Mutating a minibinder against a Marinobacter phage tail protein

The target is a phage tail protein from Marinobacter: MNNPTSRKLALGLGLTAALLGSNNALAGCSIDPMIGSICMVGFNFCPRGFHEADGSLIAISSNAALFSLLGTTYGGDGRTTFALPDLRGRTPVGLGQGPGLNGTITQGQKLGQESVTLGQDNMPIHAHGATFVGDDQSAPVNIPVSDRSASNSTVPTASRNHLAVSTGGPGAAAIWSDTSSQIASVGGATTNITPGGQITVNNAGGSVPFNNRPPQLGVRYCIALQGTFPSRN

The starting binder is: DEFDIKEFKKLMKKYAKELGDEDNDDFIEELLSKYPDELDRTIVNLARIVAYYDGDPDEILKEVKNAEGGEEFLKFQFKKLKKKQ

Co-folded model of the target and the binder:
């Protein structure tokens, strides 16, 4: 009746069965999932009872249990349809506000940017230096001298105010002519010119978008349409 | 302790009047904060089905009830809502 081997075997079988039962909850896309659970797979389809988490609108009439859990959190009209989560090109993130973080993340919230374009508001305050170094210049001043010898005056007047060849005797020289015609100019007449002006600094840069993604690997996310309704107490 | 689907639907219609015609997540969160002991998001979703689903809401409630754990949840919510009447 009392075989010690039979009792040890019975205890071993009971312990083995208990351990096997507890391992069922570790699978990714479980055979018996909780409704609305999200999992990922390495193959190119979702298992039976799952739908891709691709933002699809699905009917309430055939997915009422899932709708009672999700509502319209991810979209839909809440009358005939509701939306699944859209994880295409998105990384899931924990809800709420962690210590040391600025923002609160709510269920179904979409955030982040795939690419970034820099504007003036996104650049450090900066300036371009410009230096104008002008060379002082000497420019000739043209003072015409005429070879006119007729009707010159010894005194400048409004009509006789051009230099010409001297005429006249031992008295005052008549060098003021009524003509501006010229054969020469007074040599050595110059002026200093200090260049002035403005420097315009043109814009640079093209405002081209750049990628704002770290290295990533695409996998397929699936959501359970059917399964066990999660407990809430 | 007994789940009565007719009485449950009547309660759902009561809260559906608070929802109005718009699907607005901000309004739902406001409504949940107004009735924190009576409502949760599952009850609000069920109220929408009862009030606004174009088909037969009894078929939808049956599907929820028949899901594993669903009847137990509905009984809990029904009991919770009855205590506030």
């Amino acid at each position: 009746m009392n075989n010690p081997t039979s009792r040890k075997l019975a205890l071993g079988l009971g312990l083995t069965a208990a351990l096997l039962g507890s391992n069922n909850a570790l699978a990714g896309c479980s055979i018996d999932p909780m409704i609305g659970s999200i999992c990922m797979v390495g193959f190119n389809f979702c298992p039976r009872g799952f739908h891709e988490a691709d933002g699809s609108l699905i009917a309430i009439s055939s997915n009422a249990a899932l709708f009672s859990l999700l509502g319209t959190t991810y979209g839909g009209d809440g009358r005939t349809t509701f939306a699944l989560p859209d994880l295409r090109g998105r990384t899931p993130v924990g809800l709420g506000q962690g210590p040391g973080l600025n923002g609160t993340i709510t269920q179904g919230q979409k955030l982040g940017q795939e690419s970034v374009t820099l504007g003036q508001d996104n650049m450090p305050i900066h300036a371009h230096g410009a230096t104008f170094v002008g060379d002082d210049q000497s420019a000739p001043v043209n003072i015409p001298v005429s070879d006119r010898s007729a009707s010159n005056s010894t005194v400048p007047t409004a009509s006789r105010n051009h230099l010409a060849v001297s005429t006249g005797g031992p008295g005052a020289a008549a060098i003021w002519s009524d003509t501006s015609s010229q054969i020469a100019s007074v040599g050595g007449a110059t002026t200093n010119i200090t260049p002035g002006g403005q420097i315009t600094v043109n814009n640079a840069g093209g405002s081209v978008p750049f990628n704002n993604r770290p290295p990533q690997l695409g996998v397929r996310y699936c959501i359970a349409l059917q399964g066990t309704f999660p407990s809430r107490n | 302790d007994e789940f009565d689907i007719k009485e449950f639907k009547k309660l759902m219609k009561k809260y559906a009047k608070e929802l109005g015609d718009e699907d607005n997540d901000d309004f739902i969160e406001e409504l949940l904060s107004k009735y924190p002991d009576e409502l949760d998001r599952t009850i609000v979703n069920l109220a929408r089905i009862v009030a606004y689903y174009d088909g037969d809401p009894d078929e939808i409630l049956k599907e929820v009830k028949n899901a594993e754990g669903g009847e137990e949840f509905l009984k809990f919510q029904f009991k919770k809502l009855k205590k506030k009447q």

Every structure and effect on binding described here comes from computational prediction, not from a laboratory test.

1. Problem: Is R48S/E63Q/E68R in the binder harmful or helpful? Solution: Harmful, the prediction says, so the starting design remains the reference. There, binder R48 grazes target T72 and G78, E63 rests against target A64, and E68 hydrogen-bonds to target T228 near the like-charged target D32. The variant cannot be placed reliably, so its contacts offer no explanation.

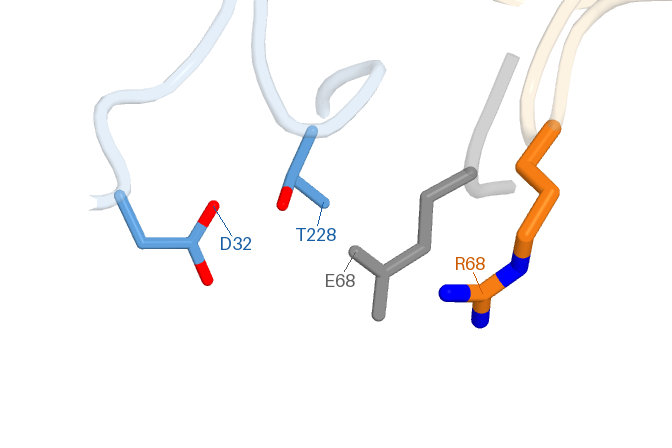
E68R overlaid on the reference pose, with the old side chain gray, the new one orange, and target D32 and T228 blue. Throughout, dashed lines are the polar contacts of just the one model drawn; the text counts only contacts that most of the models share.

2. Problem: Would D40V/L46H make a stronger or a weaker candidate? Solution: Weaker, as modelled. Binder D40 forms a salt bridge with target R232, and L46 brushes target S68. Valine cannot keep that bridge, which may matter, but the variant has no dependable pose to inspect.

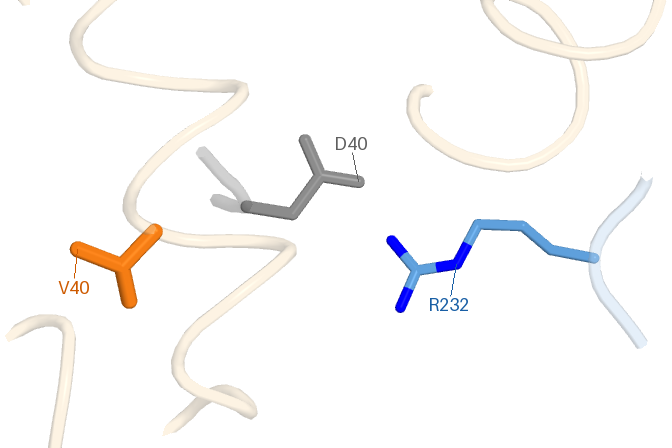
D40V with target R232.

3. Problem: Does G20K/E63Q weaken or strengthen the association? Solution: It is predicted to strengthen it, and becomes the reference. Binder position 20 makes no lasting contact either way. Q63 still lies against target A64 and adds a hydrogen bond to the backbone of target S61, plausibly because an amide can donate where a carboxylate cannot. Binder D54 also gains a salt bridge with target R79. Neither mutation is tested alone.

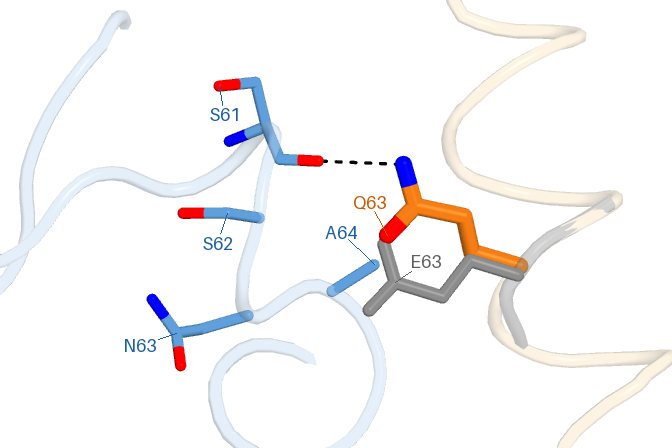
E63Q with target S61, S62, N63 and A64.

4. Problem: Should T42P/Y53F/G55D be considered a downgrade? Solution: No, it is a large predicted upgrade and the new reference. Without the hydroxyl, binder F53 keeps target I60 and S61 and also meets target R79. Binder P42 only skims target S68, and position 55 still has no steady partner. The salt bridge to target R79 passes from binder D54 to D25, while at target R232, packing by binder L39 replaces the D40 bridge. The three mutations share the credit.

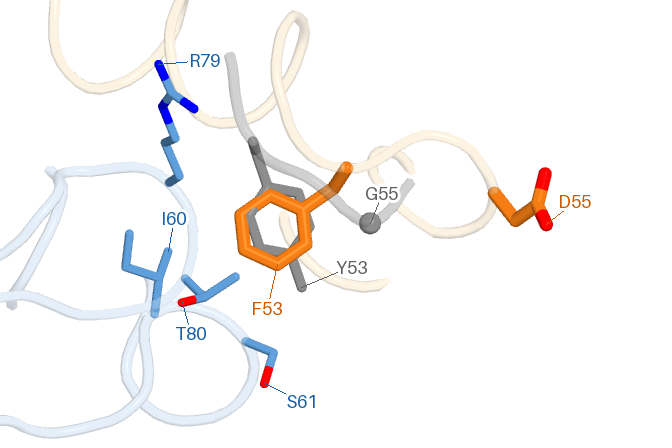
Y53F/G55D with target I60, S61, R79 and T80.

5. Problem: Is it correct to say that N45Y/E68P outperforms the reference? Solution: No, it is computed to underperform badly. Binder N45 hydrogen-bonds to the backbone of target F67 and S68. Tyrosine spreads across target F67 through G71 but gives up those bonds, probably a poor trade. Binder P68 loses the hydrogen bond to target T228 while keeping the backbone bond to target F229.

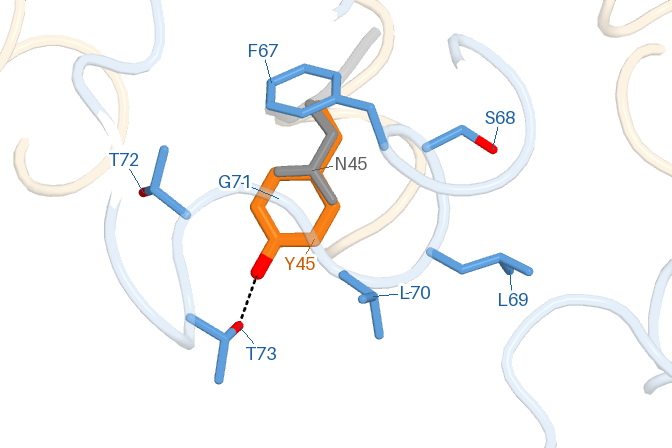
N45Y with target F67 through T73.

6. Problem: Is the interaction likely to be reinforced by F53Y/F73T? Solution: No, we expect it to be greatly undermined. Tyrosine at binder position 53 leaves target I60 and only grazes target S61 and R79. T73 keeps target F229 and bonds to the backbone of target P230, but abandons target S68 and L69. The new bond seems unable to repay the packing lost at both sites.

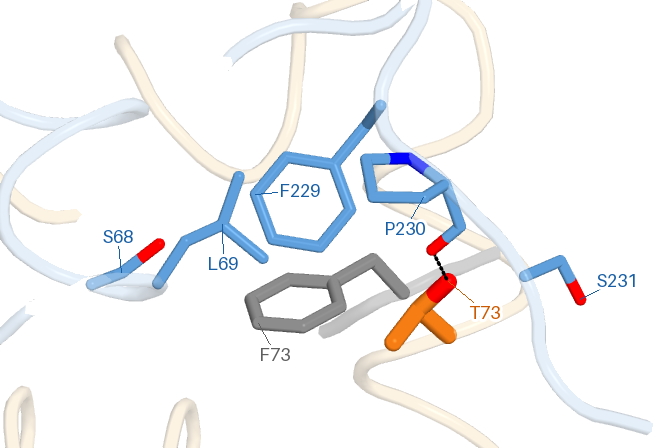
F73T with target S68, L69, F229 and P230.

7. Problem: Is E38D/Q63N harmful or helpful? Solution: Very harmful, by prediction. Both side chains shorten by one carbon. Binder position 38 loses a faint touch on target Q107, while N63 loses the bond to target S61 and the packing against target S62 and A64. The binder also shifts, suggesting that the amide needs glutamine's reach.

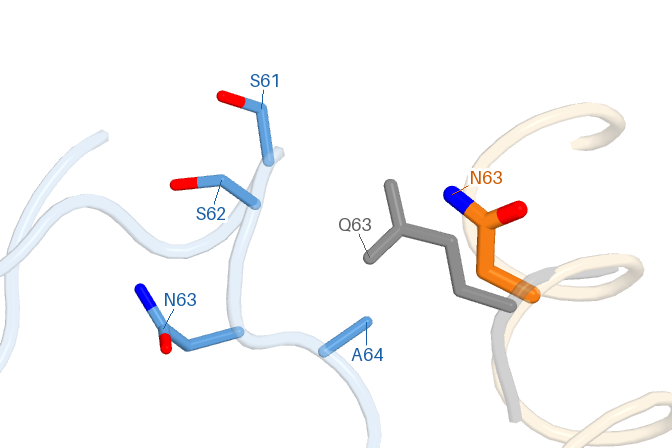
Q63N with target S61, S62, N63 and A64.

8. Problem: Would I49L/Y52D make a stronger or a weaker candidate? Solution: Weaker, the calculation suggests. Binder L49 keeps target F67 and adds target A64, and D52 adds a salt bridge to target R79, where tyrosine only packs. However, binder D25 and F53 both lose that arginine, so the new pairing may merely displace existing ones.

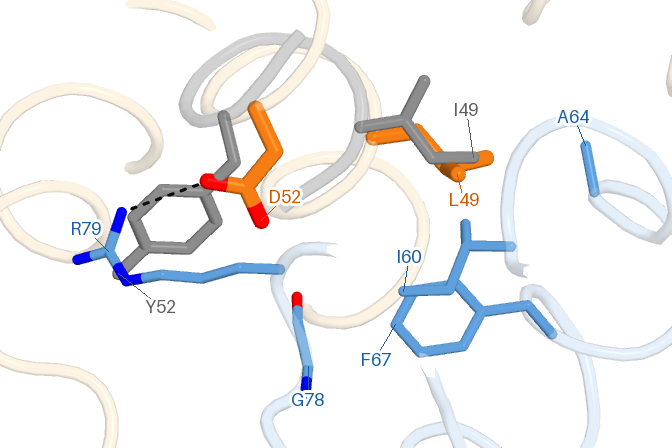
I49L/Y52D with target I60, A64, F67 and R79.

9. Problem: Does I60V/A67Q/F73T weaken or strengthen the association? Solution: It weakens it sharply in the model. Binder V60 adds target A64, and Q67 adds target I35 and A65, yet T73 again lets go of target S68 and L69. Losing the large ring is the likely cost, although F73T is not isolated here.

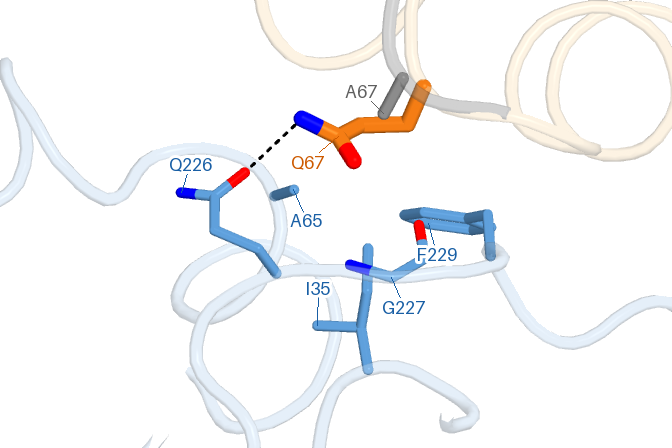
A67Q with target I35, A65 and F229.

10. Problem: Should D25Y/F73Y be considered a downgrade? Solution: Yes, a steep predicted downgrade. Binder Y25 forfeits the salt bridge to target R79, and Y73 holds target F229 but not target S68 or L69. An aromatic ring alone may be insufficient, with the hydroxyl perhaps fitting this largely nonpolar patch poorly.

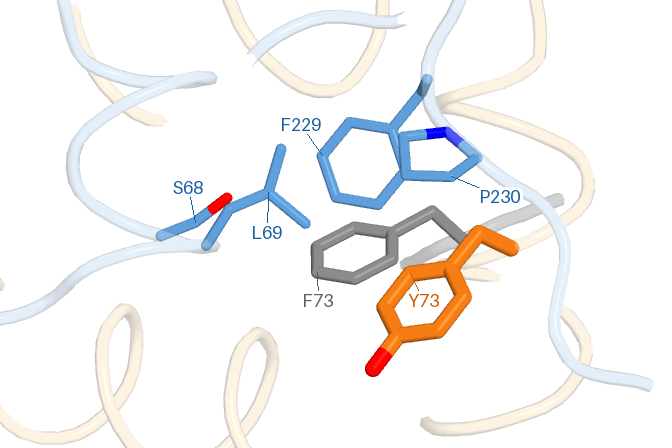
F73Y with target S68, L69, F229 and P230.

11. Problem: Is it correct to say that D25Y/L39Q outperforms the reference? Solution: No, it is predicted to underperform. The bridge to target R79 disappears again, and binder Q39 only brushes target R232, against which leucine rests. This milder setback shares D25Y with trial 10, suggesting that F73Y adds to the damage there.

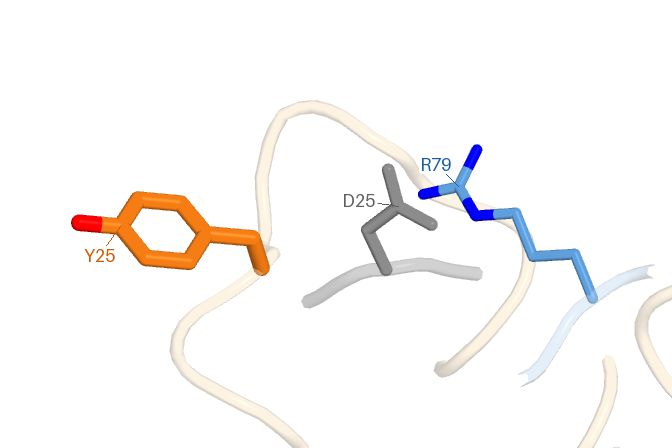
D25Y with target R79.

12. Problem: Is the interaction likely to be reinforced by D25Q/V64R? Solution: No, it is modelled as severely undermined. Binder V64 nestles against target A64 and F229, where a long, charged arginine probably cannot fit, and Q25 lacks the charge to pair with target R79. No trustworthy pose emerges to check either idea.

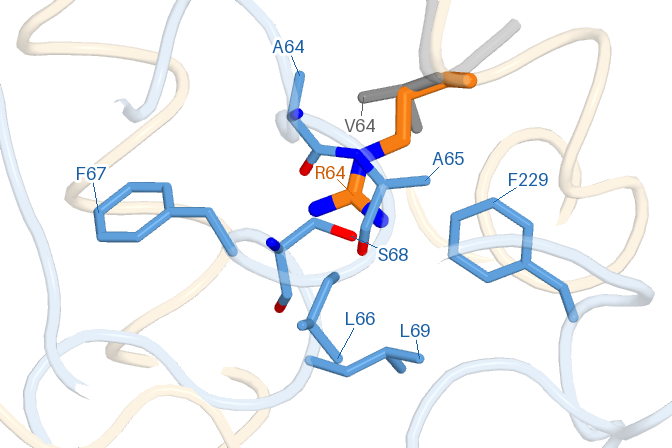
V64R overlaid on the reference pose, with target A64 through L69 and F229.

13. Problem: Is P42K/V64A harmful or helpful? Solution: Very harmful, as computed, and the binder's placement is again uncertain. Alanine may be too small to fill valine's space against target A64 and F229. Binder P42 hardly meets target S68, but replacing its rigid ring could also alter the helix.

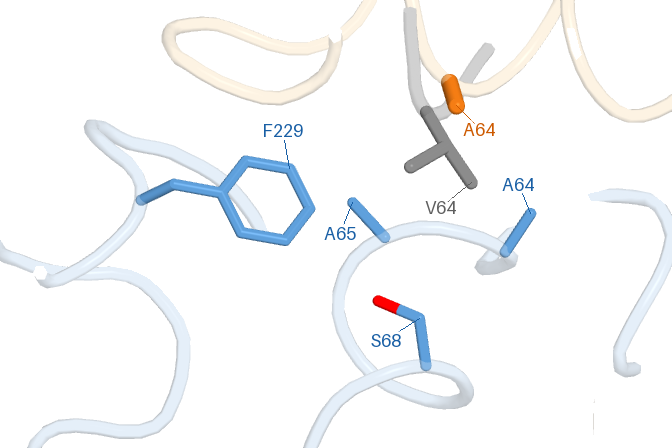
V64A overlaid on the reference pose, with target A64, A65, S68 and F229.

14. Problem: Would F53K/D55G make a stronger or a weaker candidate? Solution: Weaker, by prediction. Binder K53 keeps none of phenylalanine's packing against target I60, S61 and R79, consistent with a site that prefers a nonpolar ring. Binder position 55 has no stable contact either way, though glycine could loosen the loop.

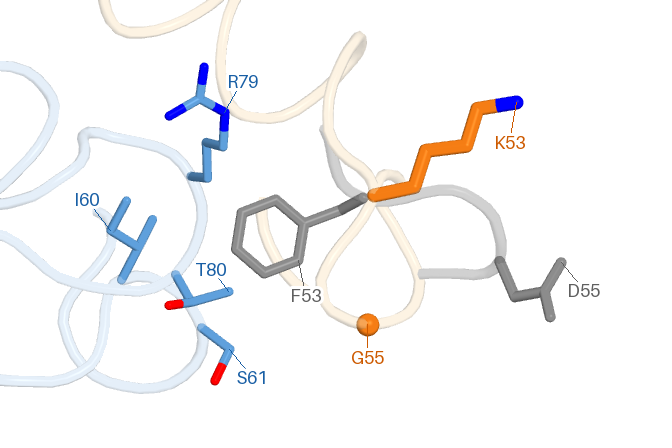
F53K/D55G with target I60, S61, R79 and T80.

15. Problem: Does L39F/G70A weaken or strengthen the association? Solution: It is expected to weaken it greatly. Binder F39 loses leucine's contact with target R232, while A70 presses on target F229, which glycine scarcely reaches. The added methyl may nudge the interface, since binder D25 loses its bridge, F53 leaves target S61, and E68 loses its bond to target T228.

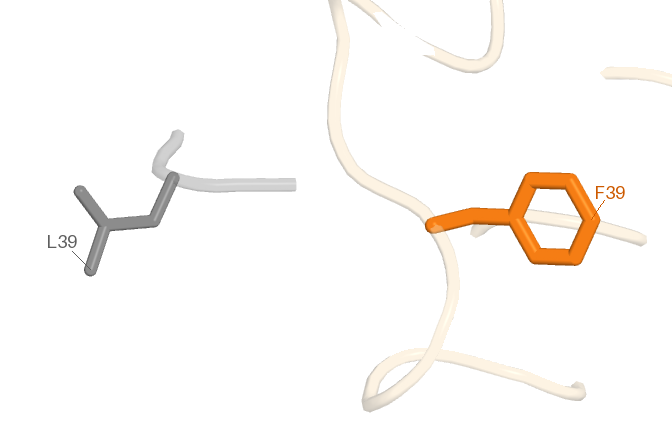
L39F with the old binder overlaid on the new pose and no target residue near enough to draw.

16. Problem: Should I28T/E68P be considered a downgrade? Solution: No, it is a predicted upgrade and becomes the reference. Binder position 28 has no steady target partner before or after. P68 gives up the hydrogen bond to target T228 but keeps its packing there and the backbone bond to target F229. It also removes a negative charge near target D32, plausibly easing repulsion. Binder D40 regains target R232 as L39 leaves it, and I49 reaches target I60. Because trial 5 also carries E68P, suspicion there falls on N45Y.

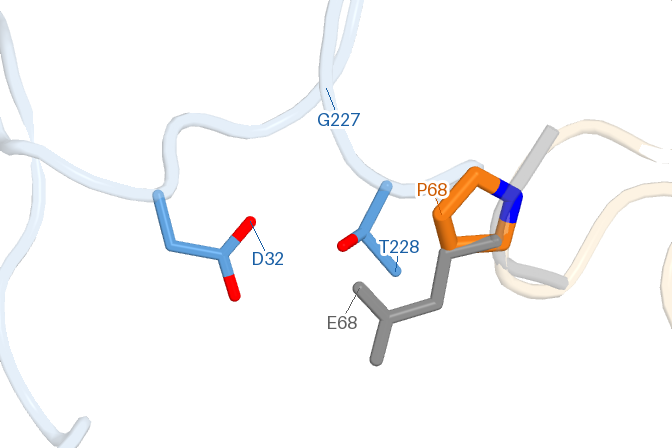
E68P with target D32, G227 and T228.

17. Problem: Is it correct to say that E22Y/F53H/Q63H outperforms the reference? Solution: No, its modelled binding falls far short. Binder position 22 stays out of contact. H53 keeps target I60 but trades its other packing for a bond to the backbone of target R79. H63 loses glutamine's bonds to the backbone of target S61 and A64, perhaps because its ring cannot match the amide's geometry.

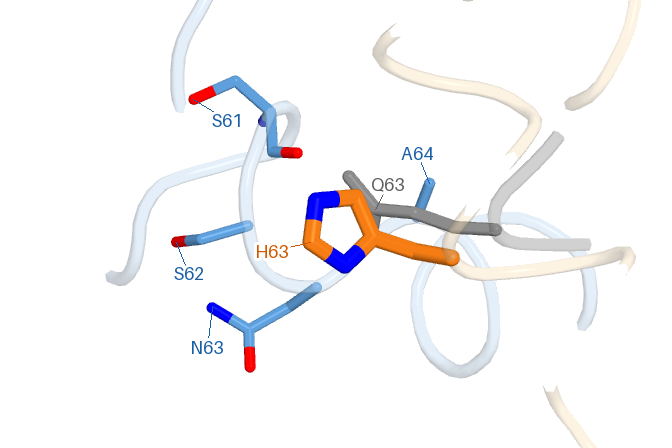
Q63H with target S61, S62, N63 and A64.

18. Problem: Is the interaction likely to be reinforced by Y52F/I60L? Solution: No, the prediction has it undermined. Binder F52 still lies against target R79, and L60 keeps target S61 while adding target A64, so these contacts do not explain the result. The cost may be indirect, as binder I49 loses target I60 and binder Q63 loses target S62.

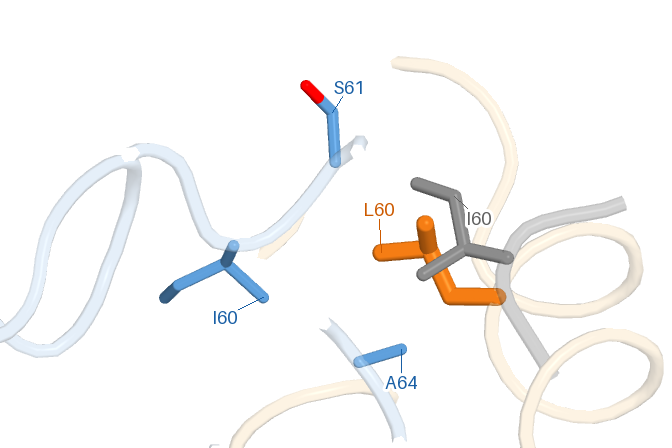
I60L with target I60, S61 and A64.

The best design comes from trial 16, carries G20K/I28T/T42P/Y53F/G55D/E63Q/E68P, and is predicted to bind far better than the start, with a confidently modelled interface: DEFDIKEFKKLMKKYAKELKDEDNDDFTEELLSKYPDELDRPIVNLARIVAYFDDDPDEILKQVKNAPGGEEFLKFQFKKLKKKQ

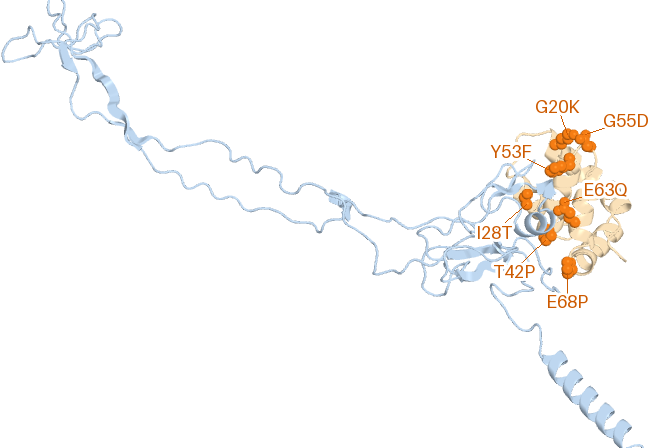
The final complex, with the target pale blue, the binder pale orange, and side chains that differ from the start as orange spheres.

What does this target want from a binder? The predictions favor closely fitted nonpolar side chains at two patches. Binder V64, A67, P68 and F73 gather around target F229, while binder I49, F53 and I60 together cover target I60, S61 and F67. Phenylalanine appears preferred at binder positions 53 and 73, valine at 64, and uncharged proline at 68.

They also favor amides that reach the target's backbone: binder N45 for target F67 and S68, and binder Q63 for target S61 and A64. Binder D40 pairs with target R232, and binder Y52 rests against target R79.

Because the mutations come in groups, the warnings are inferences. The predictions argue against polar replacements for binder F53 or F73, a smaller or a long charged residue at 64, and shortening the amide at 63 or swapping either amide for a ring. Added contacts seldom seem to help when they displace ones that already fit.